# Nanobody Mutations at the Ycf3 Interface

The target is the photosystem I assembly protein Ycf3 from an unclassified Methanothrix; the chain used may be one domain of it.

Target sequence: MKGLDLYNDDKIEESLQAYNRALELNPNDAEAWNNKGIDEGLLGRYDDALVSFSNAVAINESYAEAWYNMGVIYDYKGYYMTAVQAYKKATQLNPSYQKALVRRNADTDIVMARSLSCACSDPIILV

Starting nanobody, the first incumbent: DVQLVESGGGLVQPGGSLRLSCAASESISSVDPMAWYRQGPGEQRELVAVILINGFTDYADSVKGRFTISRDNAKNMVYLLMSNLRPEDTAVYYCNRENQRPWGQGTQVTVSS

Folding the sequences together gives this model.
Amino acid sequence: MKGLDLYNDDKIEESLQAYNRALELNPNDAEAWNNKGIDEGLLGRYDDALVSFSNAVAINESYAEAWYNMGVIYDYKGYYMTAVQAYKKATQLNPSYQKALVRRNADTDIVMARSLSCACSDPIILV
Amino acid sequence: DVQLVESGGGLVQPGGSLRLSCAASESISSVDPMAWYRQGPGEQRELVAVILINGFTDYADSVKGRFTISRDNAKNMVYLLMSNLRPEDTAVYYCNRENQRPWGQGTQVTVSS
């Protein structure tokens, strides 16, 4: 129900403002960008979250968690093939990243199932 | 629905180059992924290249180092620069946002001597 969501949203918004303040002082803080993106995703601001995570990986190209988080947002947007590409990057950067591997495999299965059962998308080869 | 029109294909010799263009009928959000796919005769369509937010790219292993995807959001354009073309690159090439209908007609690339 919206009542609990509004209370939680206020707390997340306060957290988000703290990260915005931190980034005004140090815009090259990859962790702050990633944490900002997490807050934006929790508020349902998916496009803003993607921008924040992309800033994190631009600062730290080896930031596997930020790639994973981008994949999660693409999952919420229904872009499962794109999510697979983001999770692939996360597992390339950290081969032991079990959460990313599990989601990568699950979304690969979704893409394959859609290709077999839906005329709206064709089978594709994911490499 | 966004309409996507591919162009720039043609007949080229092995080792040659082509630049494919994809014109979108309306603005594509900068956070939306764009991709090139290809389909040879009797084959399944395969992902060739993808460009994500902030210009991050990825490629099929078969084209890495030879193909470059790019986008110009101000012009609603996506490009695929293909270099050092091989006969196995012969296919109809398509652009798409997320493997979603409708697909454009594609543009034929034929690599033969």
């Amino acid at each position: 129900m919206k009542g609990l969501d509004l209370y939680n949203d206020d707390k997340i918004e306060e957290s988000l403002q703290a990260y915005n303040r931190a980034l005004e002082l140090n815009p090259n803080d990859a962790e702050a960008w990633n944490n900002k993106g997490i807050d934006e995703g929790l508020l349902g601001r998916y496009d803003d979250a993607l921008v924040s995570f992309s800033n994190a990986v631009a600062i730290n190209e080896s930031y596997a968690e930020a790639w994973y988080n981008m994949g999660v947002i693409y999952d919420y947007k229904g872009y499962y093939m794109t999510a697979v590409q983001a999770y692939k990057k996360a597992t390339q950067l950290n081969p032991s990243y079990q959460k990313a591997l599990v989601r990568r495999n699950a979304d690969t299965d979704i893409v394959m199932a859609r290709s077999l059962s839906c005329a709206c998308s064709d089978p594709i080869i994911l490499v | 629905d966004v309409q996507l029109v591919e162009s720039g294909g043609g007949l080229v010799q092995p080792g040659g180059s082509l630049r494919l263009s994809c014109a979108a009928s309306e603005s594509i959000s900068s956070v939306d992924p764009m991709a090139w796919y290809r389909q040879g005769p009797g084959e399944q369509r395969e992902l060739v290249a993808v460009i994500l937010i902030n210009g991050f790219t990825d490629y099929a292993d078969s084209v890495k180092g030879r193909f470059t995807i790019s986008r110009d959001n101000a012009k609603n354009m996506v490009y695929l620069l293909m270099s050092n073309l091989r006969p196995e690159d012969t296919a109809v090439y398509y652009c798409n946002r997320e493997n979603q209908r409708p697909w454009g007609q594609g543009t034929q690339v034929t690599v033969s001597s």

Structures and outcomes alike are computed, not measured: each change in binding reflects how favorably a structure prediction model rated that variant's interface.

## CDR2 and CDR3 loops, and the base of CDR1

The first mutant carried two mutations, Ile53 to Pro in CDR2 and Arg101 to Ser in CDR3. In the incumbent, Ile53 nestled against the target's Leu50, Val51 and Ser54, while Arg101 lay against its Cys120. According to the prediction, the double mutant bound the target worse than the incumbent, which was kept. Neither new side chain could be placed reliably. Proline is rigid and smaller than isoleucine, which may have hurt the fit, but the pair was not separated.

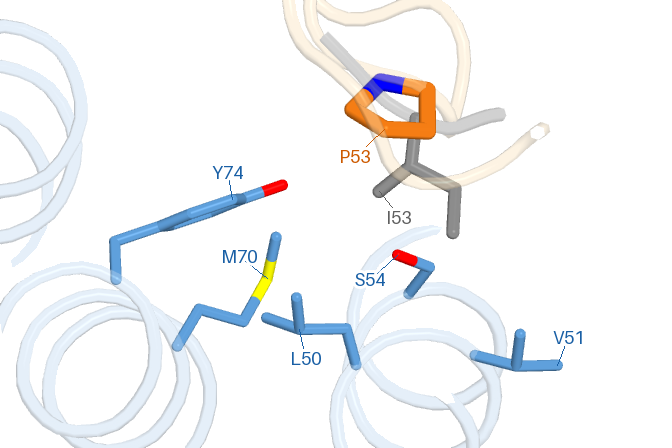
Ile53 to Pro, with the old side chain in gray, the new one in orange and target residues, including Leu50, Val51 and Ser54, in blue. Each close-up shows one of several predicted models, with close polar atoms joined by dashes; some don't hold up in repeat predictions, and the text doesn't count them.

The next mutation was Pro33 to Tyr, in CDR1. Pro33 is compact, and it touched the target's Tyr79 and Thr82. If I had to sum up Pro33 to Tyr in a word, it'd be worse, and by a large predicted margin. The incumbent stood. The model gave no trustworthy position for Tyr33, so its contacts are unknown; a likely reason is that the much larger ring did not fit where proline had been.

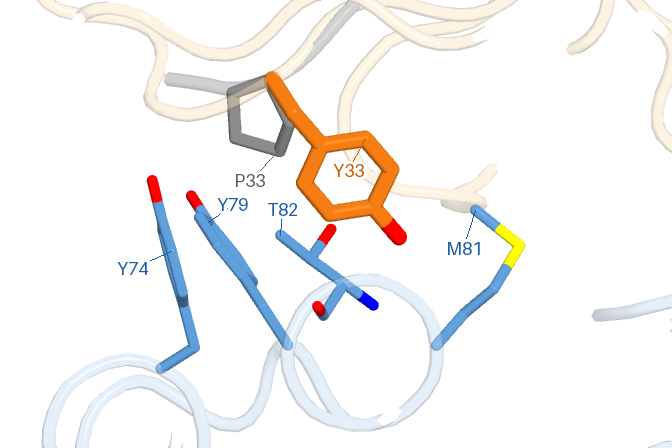
Pro33 to Tyr, laid onto the earlier design's pose, near the target's Tyr74, Tyr79, Met81 and Thr82.

Another double mutant combined Thr57 to Ser in CDR2 with Gln100 to Glu in CDR3. Thr57 had no lasting contact with the target, and Gln100 only grazed its Tyr79. With both mutations in place, the target was predicted to be engaged about as well as by the incumbent, which was retained. Neither new residue made a steady contact. Elsewhere, the binder's Arg45 gained contact with the target's Asp122 and Leu52 with its Tyr74, while Glu46 lost Ile125. The likely reason for the small effect is that neither original side chain was contributing much.

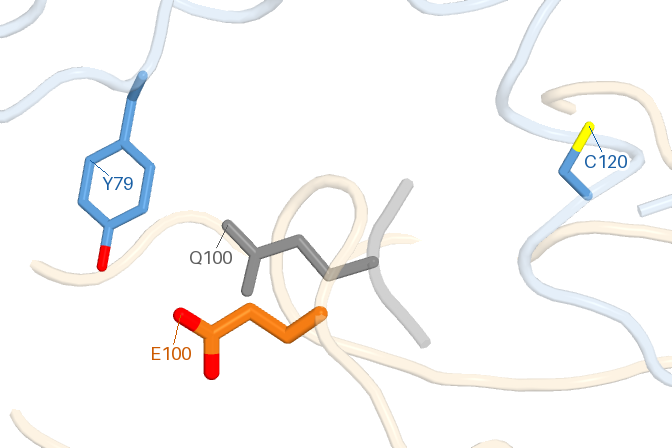
Gln100 to Glu, near the target's Tyr79 and Cys120.

Pro33 to Phe was then paired with Phe56 to Lys. As before, Pro33 met the target's Tyr79 and Thr82; Phe56, in CDR2, lay against Val57 and Trp67. Introducing this pair into the binder sharply decreased its predicted affinity for the target, and neither mutation was carried forward. Neither new side chain had a dependable position. Lysine would put a charge where an aromatic ring had met largely nonpolar residues, and phenylalanine is bulkier than proline, but the mutant cannot say which change mattered more.

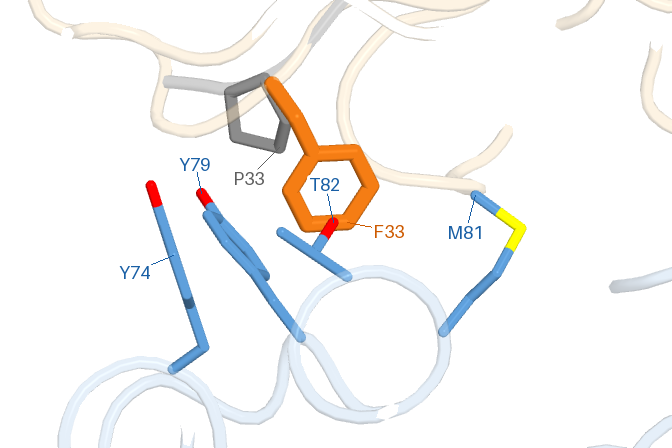
Pro33 to Phe, laid onto the earlier design's pose, near the target's Tyr74, Tyr79, Met81 and Thr82.

## The edge of CDR1 and the face of CDR2

Val31 to Ala trimmed a CDR1 side chain that touched the target's Asp47 and Leu50. According to the prediction, the Val31 to Ala mutant bound the target about as well as the incumbent, which was unchanged. Ala31 kept Asp47 but lost Leu50. Nearby, the binder's Ser29 gained a hydrogen bond to Asp47, and its Asp32 formed a salt bridge with Lys77 while sitting close to the like-charged Asp47. These new contacts may have offset the lost one.

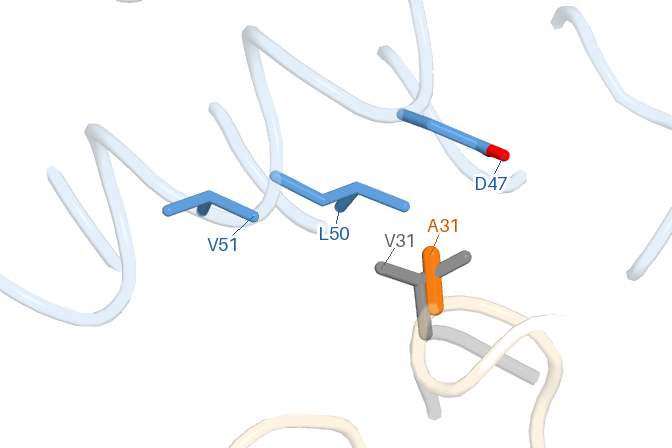
Val31 to Ala, near the target's Asp47, Leu50 and Val51.

Asn54 to Phe came next, in CDR2, where the binder's Asn54 rested on the target's Ser54. If I had to sum up Asn54 to Phe in a word, the prediction would make it worse, and the incumbent held. Phe54 still met the target's Ser54 and added Ala58, but the whole pose shifted. Val31 gained a backbone hydrogen bond to Tyr74 and Asp58 a contact with Gln85, while framework residues Gln44 and Glu46 lost Pro123 and Ile125. The larger, nonpolar ring probably suited this spot less well than small, polar asparagine.

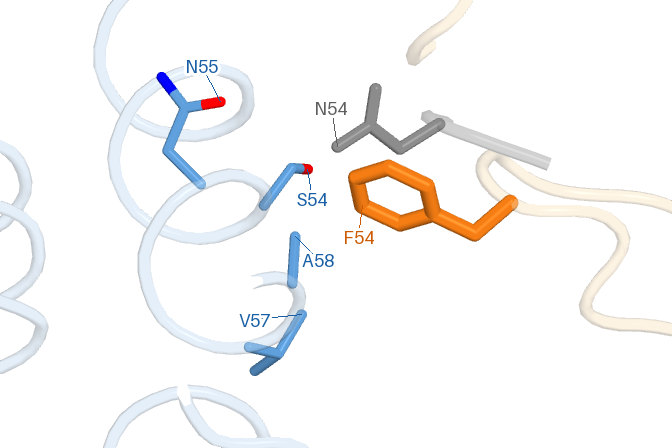
Asn54 to Phe, near the target's Ser54, Asn55, Val57 and Ala58.

The next mutant joined Ser30 to Arg in CDR1 with Leu52 to Phe in CDR2. Ser30 had no steady partner on the target; Leu52 sat against its Thr82. With both mutations in place, the target was predicted to be engaged far worse than by the incumbent, so neither was kept. The model could not settle either side chain. Added bulk at 52 and added charge at 30 are both possible causes, and nothing here separates them.

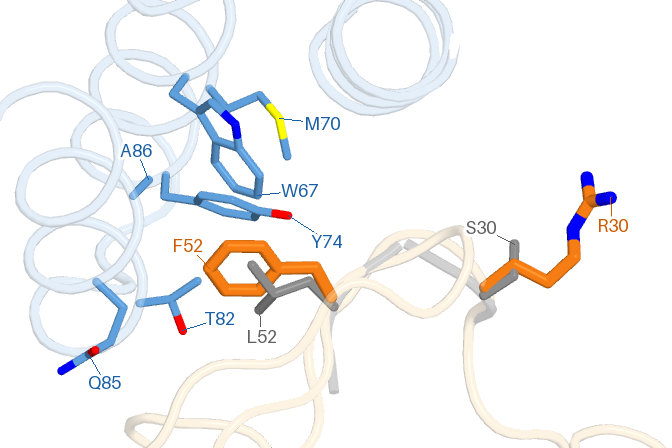
Leu52 to Phe and Ser30 to Arg, near target residues including Trp67, Tyr74, Thr82 and Gln85.

Two CDR2 mutations followed together, Leu52 to Met and Asp58 to Asn. Leu52 touched the target's Thr82, and Asp58 formed a salt bridge with its Lys88. Introducing the pair into the binder increased its predicted affinity for the target, and this mutant became the incumbent. Met52 reached Trp67 as well as Thr82, while Asn58 exchanged the salt bridge for a hydrogen bond to Gln85. Framework residue Leu47 also gained Gln85 and a backbone pairing with Ile125. Methionine's long, flexible side chain may have helped, but the credit belongs to the pair.

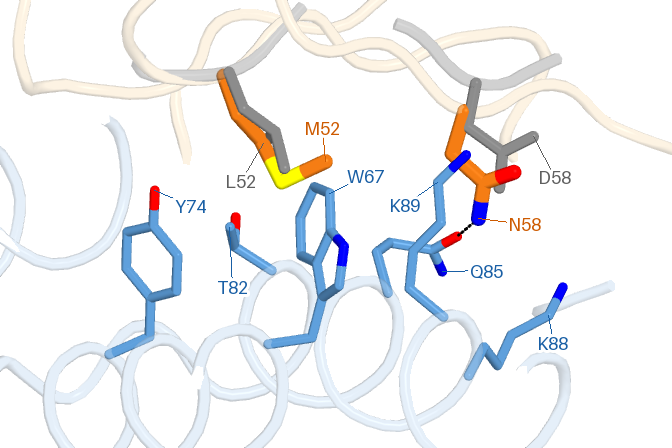
Leu52 to Met and Asp58 to Asn, near target residues including Trp67, Thr82, Gln85 and Lys88.

On this new background, Ile53 was changed to Phe. Ile53 still lay against the target's Leu50, Val51 and Ser54. According to the prediction, the Ile53 to Phe mutant bound the target far worse than the incumbent, which stayed in place. Phe53 kept all three neighbors, so the local contacts do not explain the size of the drop. Farther off, Arg45 lost its backbone pairing with Ile125, and Gln44 and Leu47 each lost a contact. The wider ring may have forced a poorer overall fit.

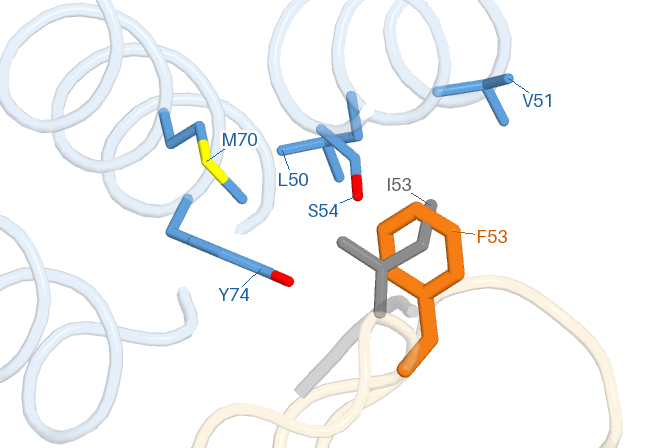
Ile53 to Phe, near the target's Leu50, Val51, Ser54, Met70 and Tyr74.

## The CDR3 anchor and the CDR1 tip

Glu98 to Trp altered the busiest CDR3 residue. Glu98 touched the target's Tyr79 and Met81, and its side chain hydrogen-bonded to Thr82 and to the backbone of Tyr80, Met81 and Thr82. If I had to sum up Glu98 to Trp in a word, it'd be worse, far worse by the prediction, and the incumbent remained. Trp98 had no reliable placement. Tryptophan is much larger and carries no negative charge, so it probably could not replace glutamate's hydrogen bonds.

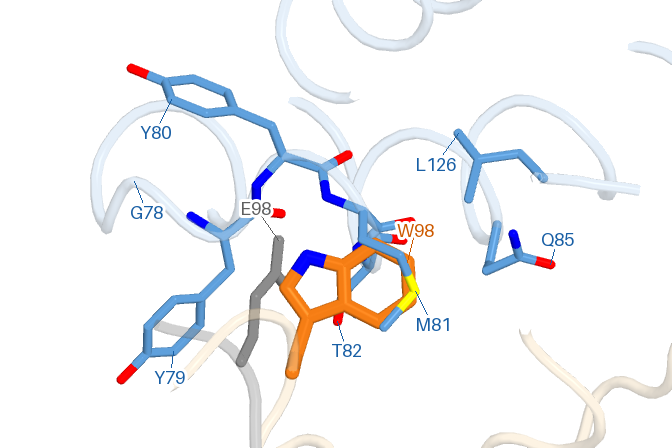
Glu98 to Trp, laid onto the earlier design's pose, near target residues including Tyr79, Tyr80, Met81 and Thr82.

Asp32 to Gly removed a CDR1 side chain that had only marginal contact with the target's Lys77 and Tyr79. With Asp32 to Gly in place, the target was predicted to be engaged far worse than by the incumbent, and the mutation was dropped. Gly32 could not be positioned with confidence. So large a loss is surprising for so slight a contact; glycine's lack of a side chain, which leaves the loop more flexible, may be part of the reason.

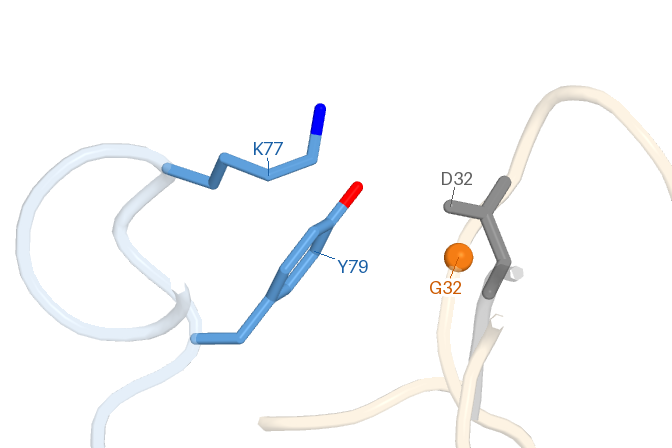
Asp32 to Gly, near the target's Lys77 and Tyr79.

Ile53 to Lys returned to the CDR2 residue that met the target's Leu50, Val51 and Ser54. Introducing Ile53 to Lys into the binder strongly decreased its predicted affinity for the target, leaving the incumbent as it was. No dependable position emerged for Lys53. A charged side chain is a poor match for the nonpolar leucine and valine there, which probably accounts for the loss.

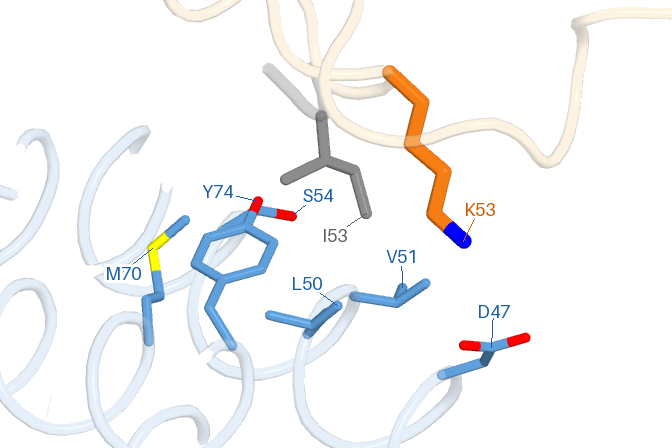
Ile53 to Lys, laid onto the earlier design's pose, near target residues including Leu50, Val51 and Ser54.

Val31 to Leu and Asp32 to Leu were then made together in CDR1. Val31 touched the target's Asp47, and Asp32 brushed Lys77 and Tyr79. According to the prediction, the double mutant bound the target about as well as the incumbent, which was kept. Leu31 held Asp47 and gained a backbone hydrogen bond to Tyr74, while Leu32 settled against Tyr79. Pro33 lost its contact with Tyr79. Apparently a nonpolar contact at 32 can stand in for aspartate's charge, at least alongside Leu31.

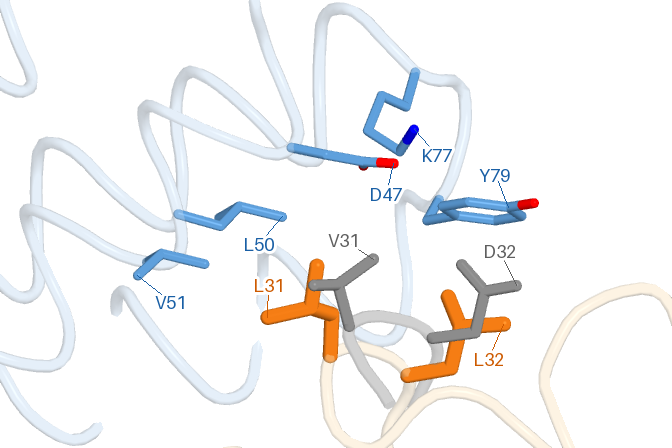
Val31 to Leu and Asp32 to Leu, near target residues including Asp47, Leu50, Lys77 and Tyr79.

Arg101 to His tested a CDR3 residue that only skimmed the target's Cys120. If I had to sum up Arg101 to His in a word, it'd be neutral, as predicted, and the incumbent was not replaced. His101 found no steady partner, and the pose moved. Asp32 gained a salt bridge with Lys77, and Arg97 and Gln100 each gained Tyr79, while framework contacts with Ile124 and Ile125 disappeared. These gains and losses may roughly have balanced.

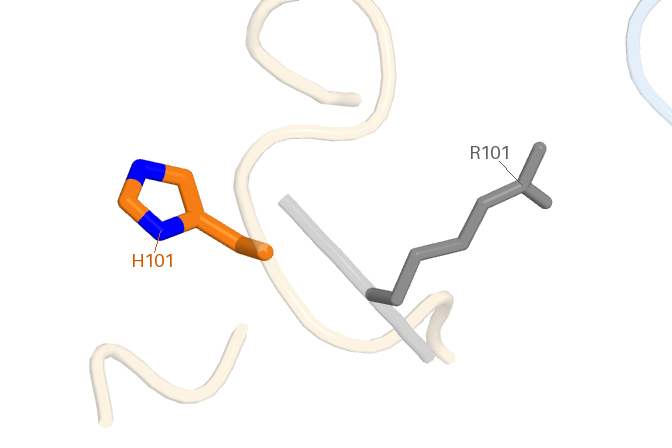
Arg101 to His, with the old binder laid onto the new pose and no target residue close enough to be drawn.

Asp32 to Trp was next joined to Asn99 to Arg in CDR3. Asp32 still made only slight contact with the target's Lys77 and Tyr79; the Asn99 side chain hydrogen-bonded to Gly78's backbone and touched Tyr79. With both mutations in place, the target was predicted to be engaged worse than by the incumbent, so neither was adopted. Trp32 made no lasting contact. Arg99 met Gly78 and Tyr79 and hydrogen-bonded to Lys77's backbone. Bringing positive arginine near positive lysine may have been unfavorable, though Trp32 could equally be responsible.

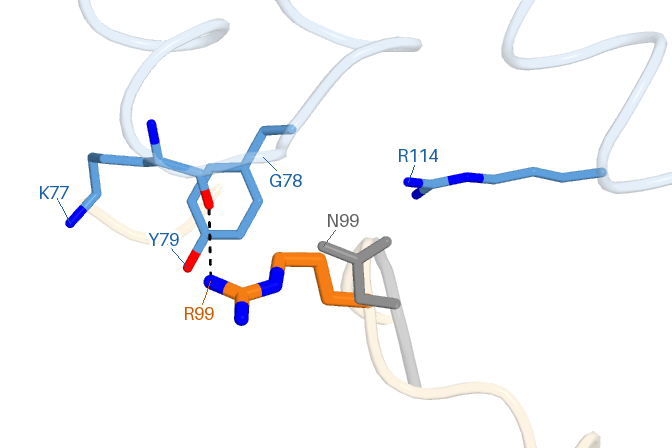
Asn99 to Arg, near the target's Lys77, Gly78, Tyr79 and Arg114.

## CDR2 and CDR1 at the helices

Ile53 to Trp and Tyr59 to Trp were both CDR2 mutations. Ile53 occupied its usual place against the target's Leu50, Val51 and Ser54, and Tyr59 barely reached Val127. Introducing the pair into the binder greatly decreased its predicted affinity for the target, and the incumbent survived. The binder adopted a different pose, with Trp53 against Trp67, Met70 and Tyr74 and Trp59 without a steady contact. Tryptophan's bulk at 53 probably did not fit the original site, though the mutations were not tested apart.

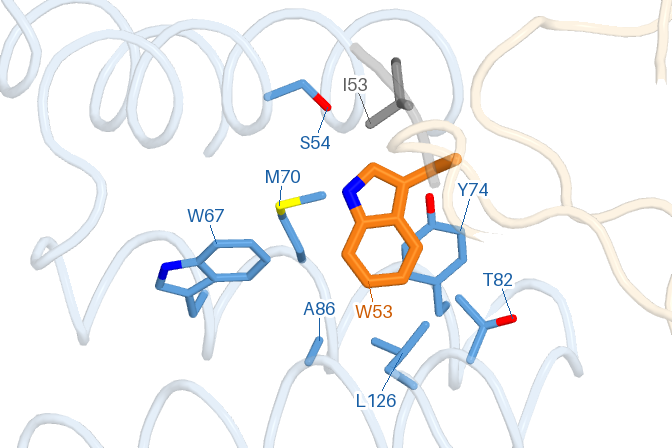
Ile53 to Trp, near target residues including Ser54, Trp67, Met70 and Tyr74.

Pro33 to Ser changed the CDR1 residue that touched the target's Tyr79 and Thr82. According to the prediction, the Pro33 to Ser mutant bound the target better than the incumbent and replaced it. Ser33 gave up Tyr79 but kept Thr82, adding a hydrogen bond to it. Val31 gained a backbone hydrogen bond to Tyr74, and Met52 moved from Thr82 to Gln85 and Ala86. The small, polar serine probably suits the polar threonine.

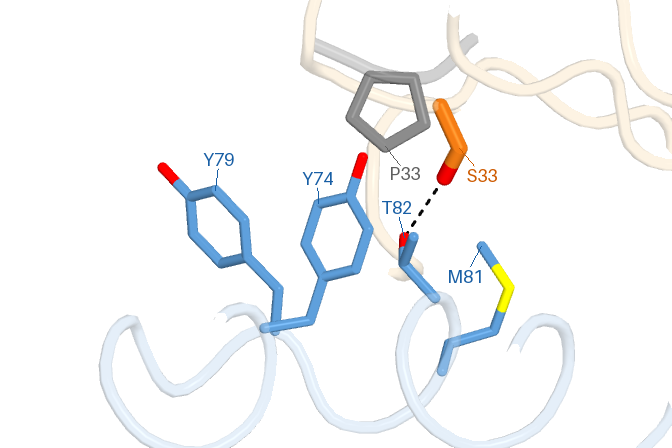
Pro33 to Ser, near the target's Tyr74, Tyr79, Met81 and Thr82.

The best design overall was therefore this last mutant, carrying Pro33 to Ser, Leu52 to Met and Asp58 to Asn. It was predicted to bind far better than the starting nanobody, although its modelled interface is only moderately confident.

Final nanobody: DVQLVESGGGLVQPGGSLRLSCAASESISSVDSMAWYRQGPGEQRELVAVIMINGFTNYADSVKGRFTISRDNAKNMVYLLMSNLRPEDTAVYYCNRENQRPWGQGTQVTVSS

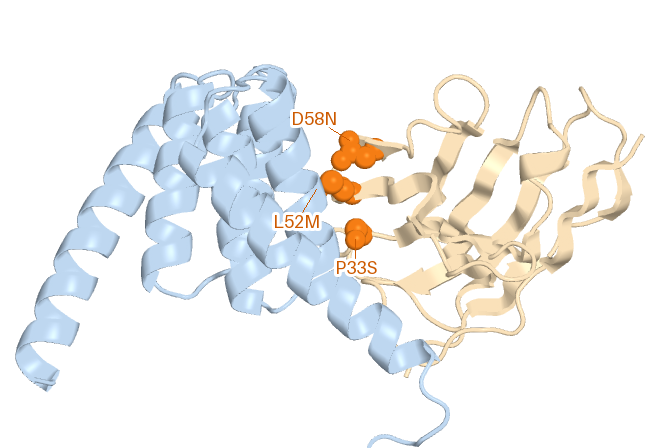
The whole final complex, with the target in pale blue, the binder in pale orange and the side chains that differ from the start as orange spheres.

## What this target wants from a binder

The predictions favor a CDR2 centered on Ile53, a mid-sized nonpolar side chain against the target's Leu50, Val51 and Ser54. Phenylalanine and lysine each did badly there alone; proline and tryptophan also fell short, but in company with other mutations. Beside it, Asn54 is best left small and polar, to hydrogen-bond with the target's Ser54.

Position 33 calls for something small, and serine, which can hydrogen-bond to Thr82, was favored over proline. Tyrosine was poor there, as was phenylalanine in a double mutant. Glu98 should stay, given its hydrogen bond to Thr82 and the large predicted loss with tryptophan.

Met52 and Asn58 are favored as a pair, reaching Trp67, Gln85, Ala86 and Lys89 in the final model; their separate shares are unknown. Phe56 fits the nonpolar surface around Val57, Ala58 and Trp67, though lysine was tried there only alongside another mutation.

Other positions look more forgiving. Residue 31 accepted alanine, and leucine in a pair. Residue 32 tolerated leucine in that same pair but not glycine alone, so it seems to need a side chain, not necessarily a charged one. Arg101 could become histidine at little predicted cost. Above all, avoid large aromatics at 33 and 53, and charge at 53.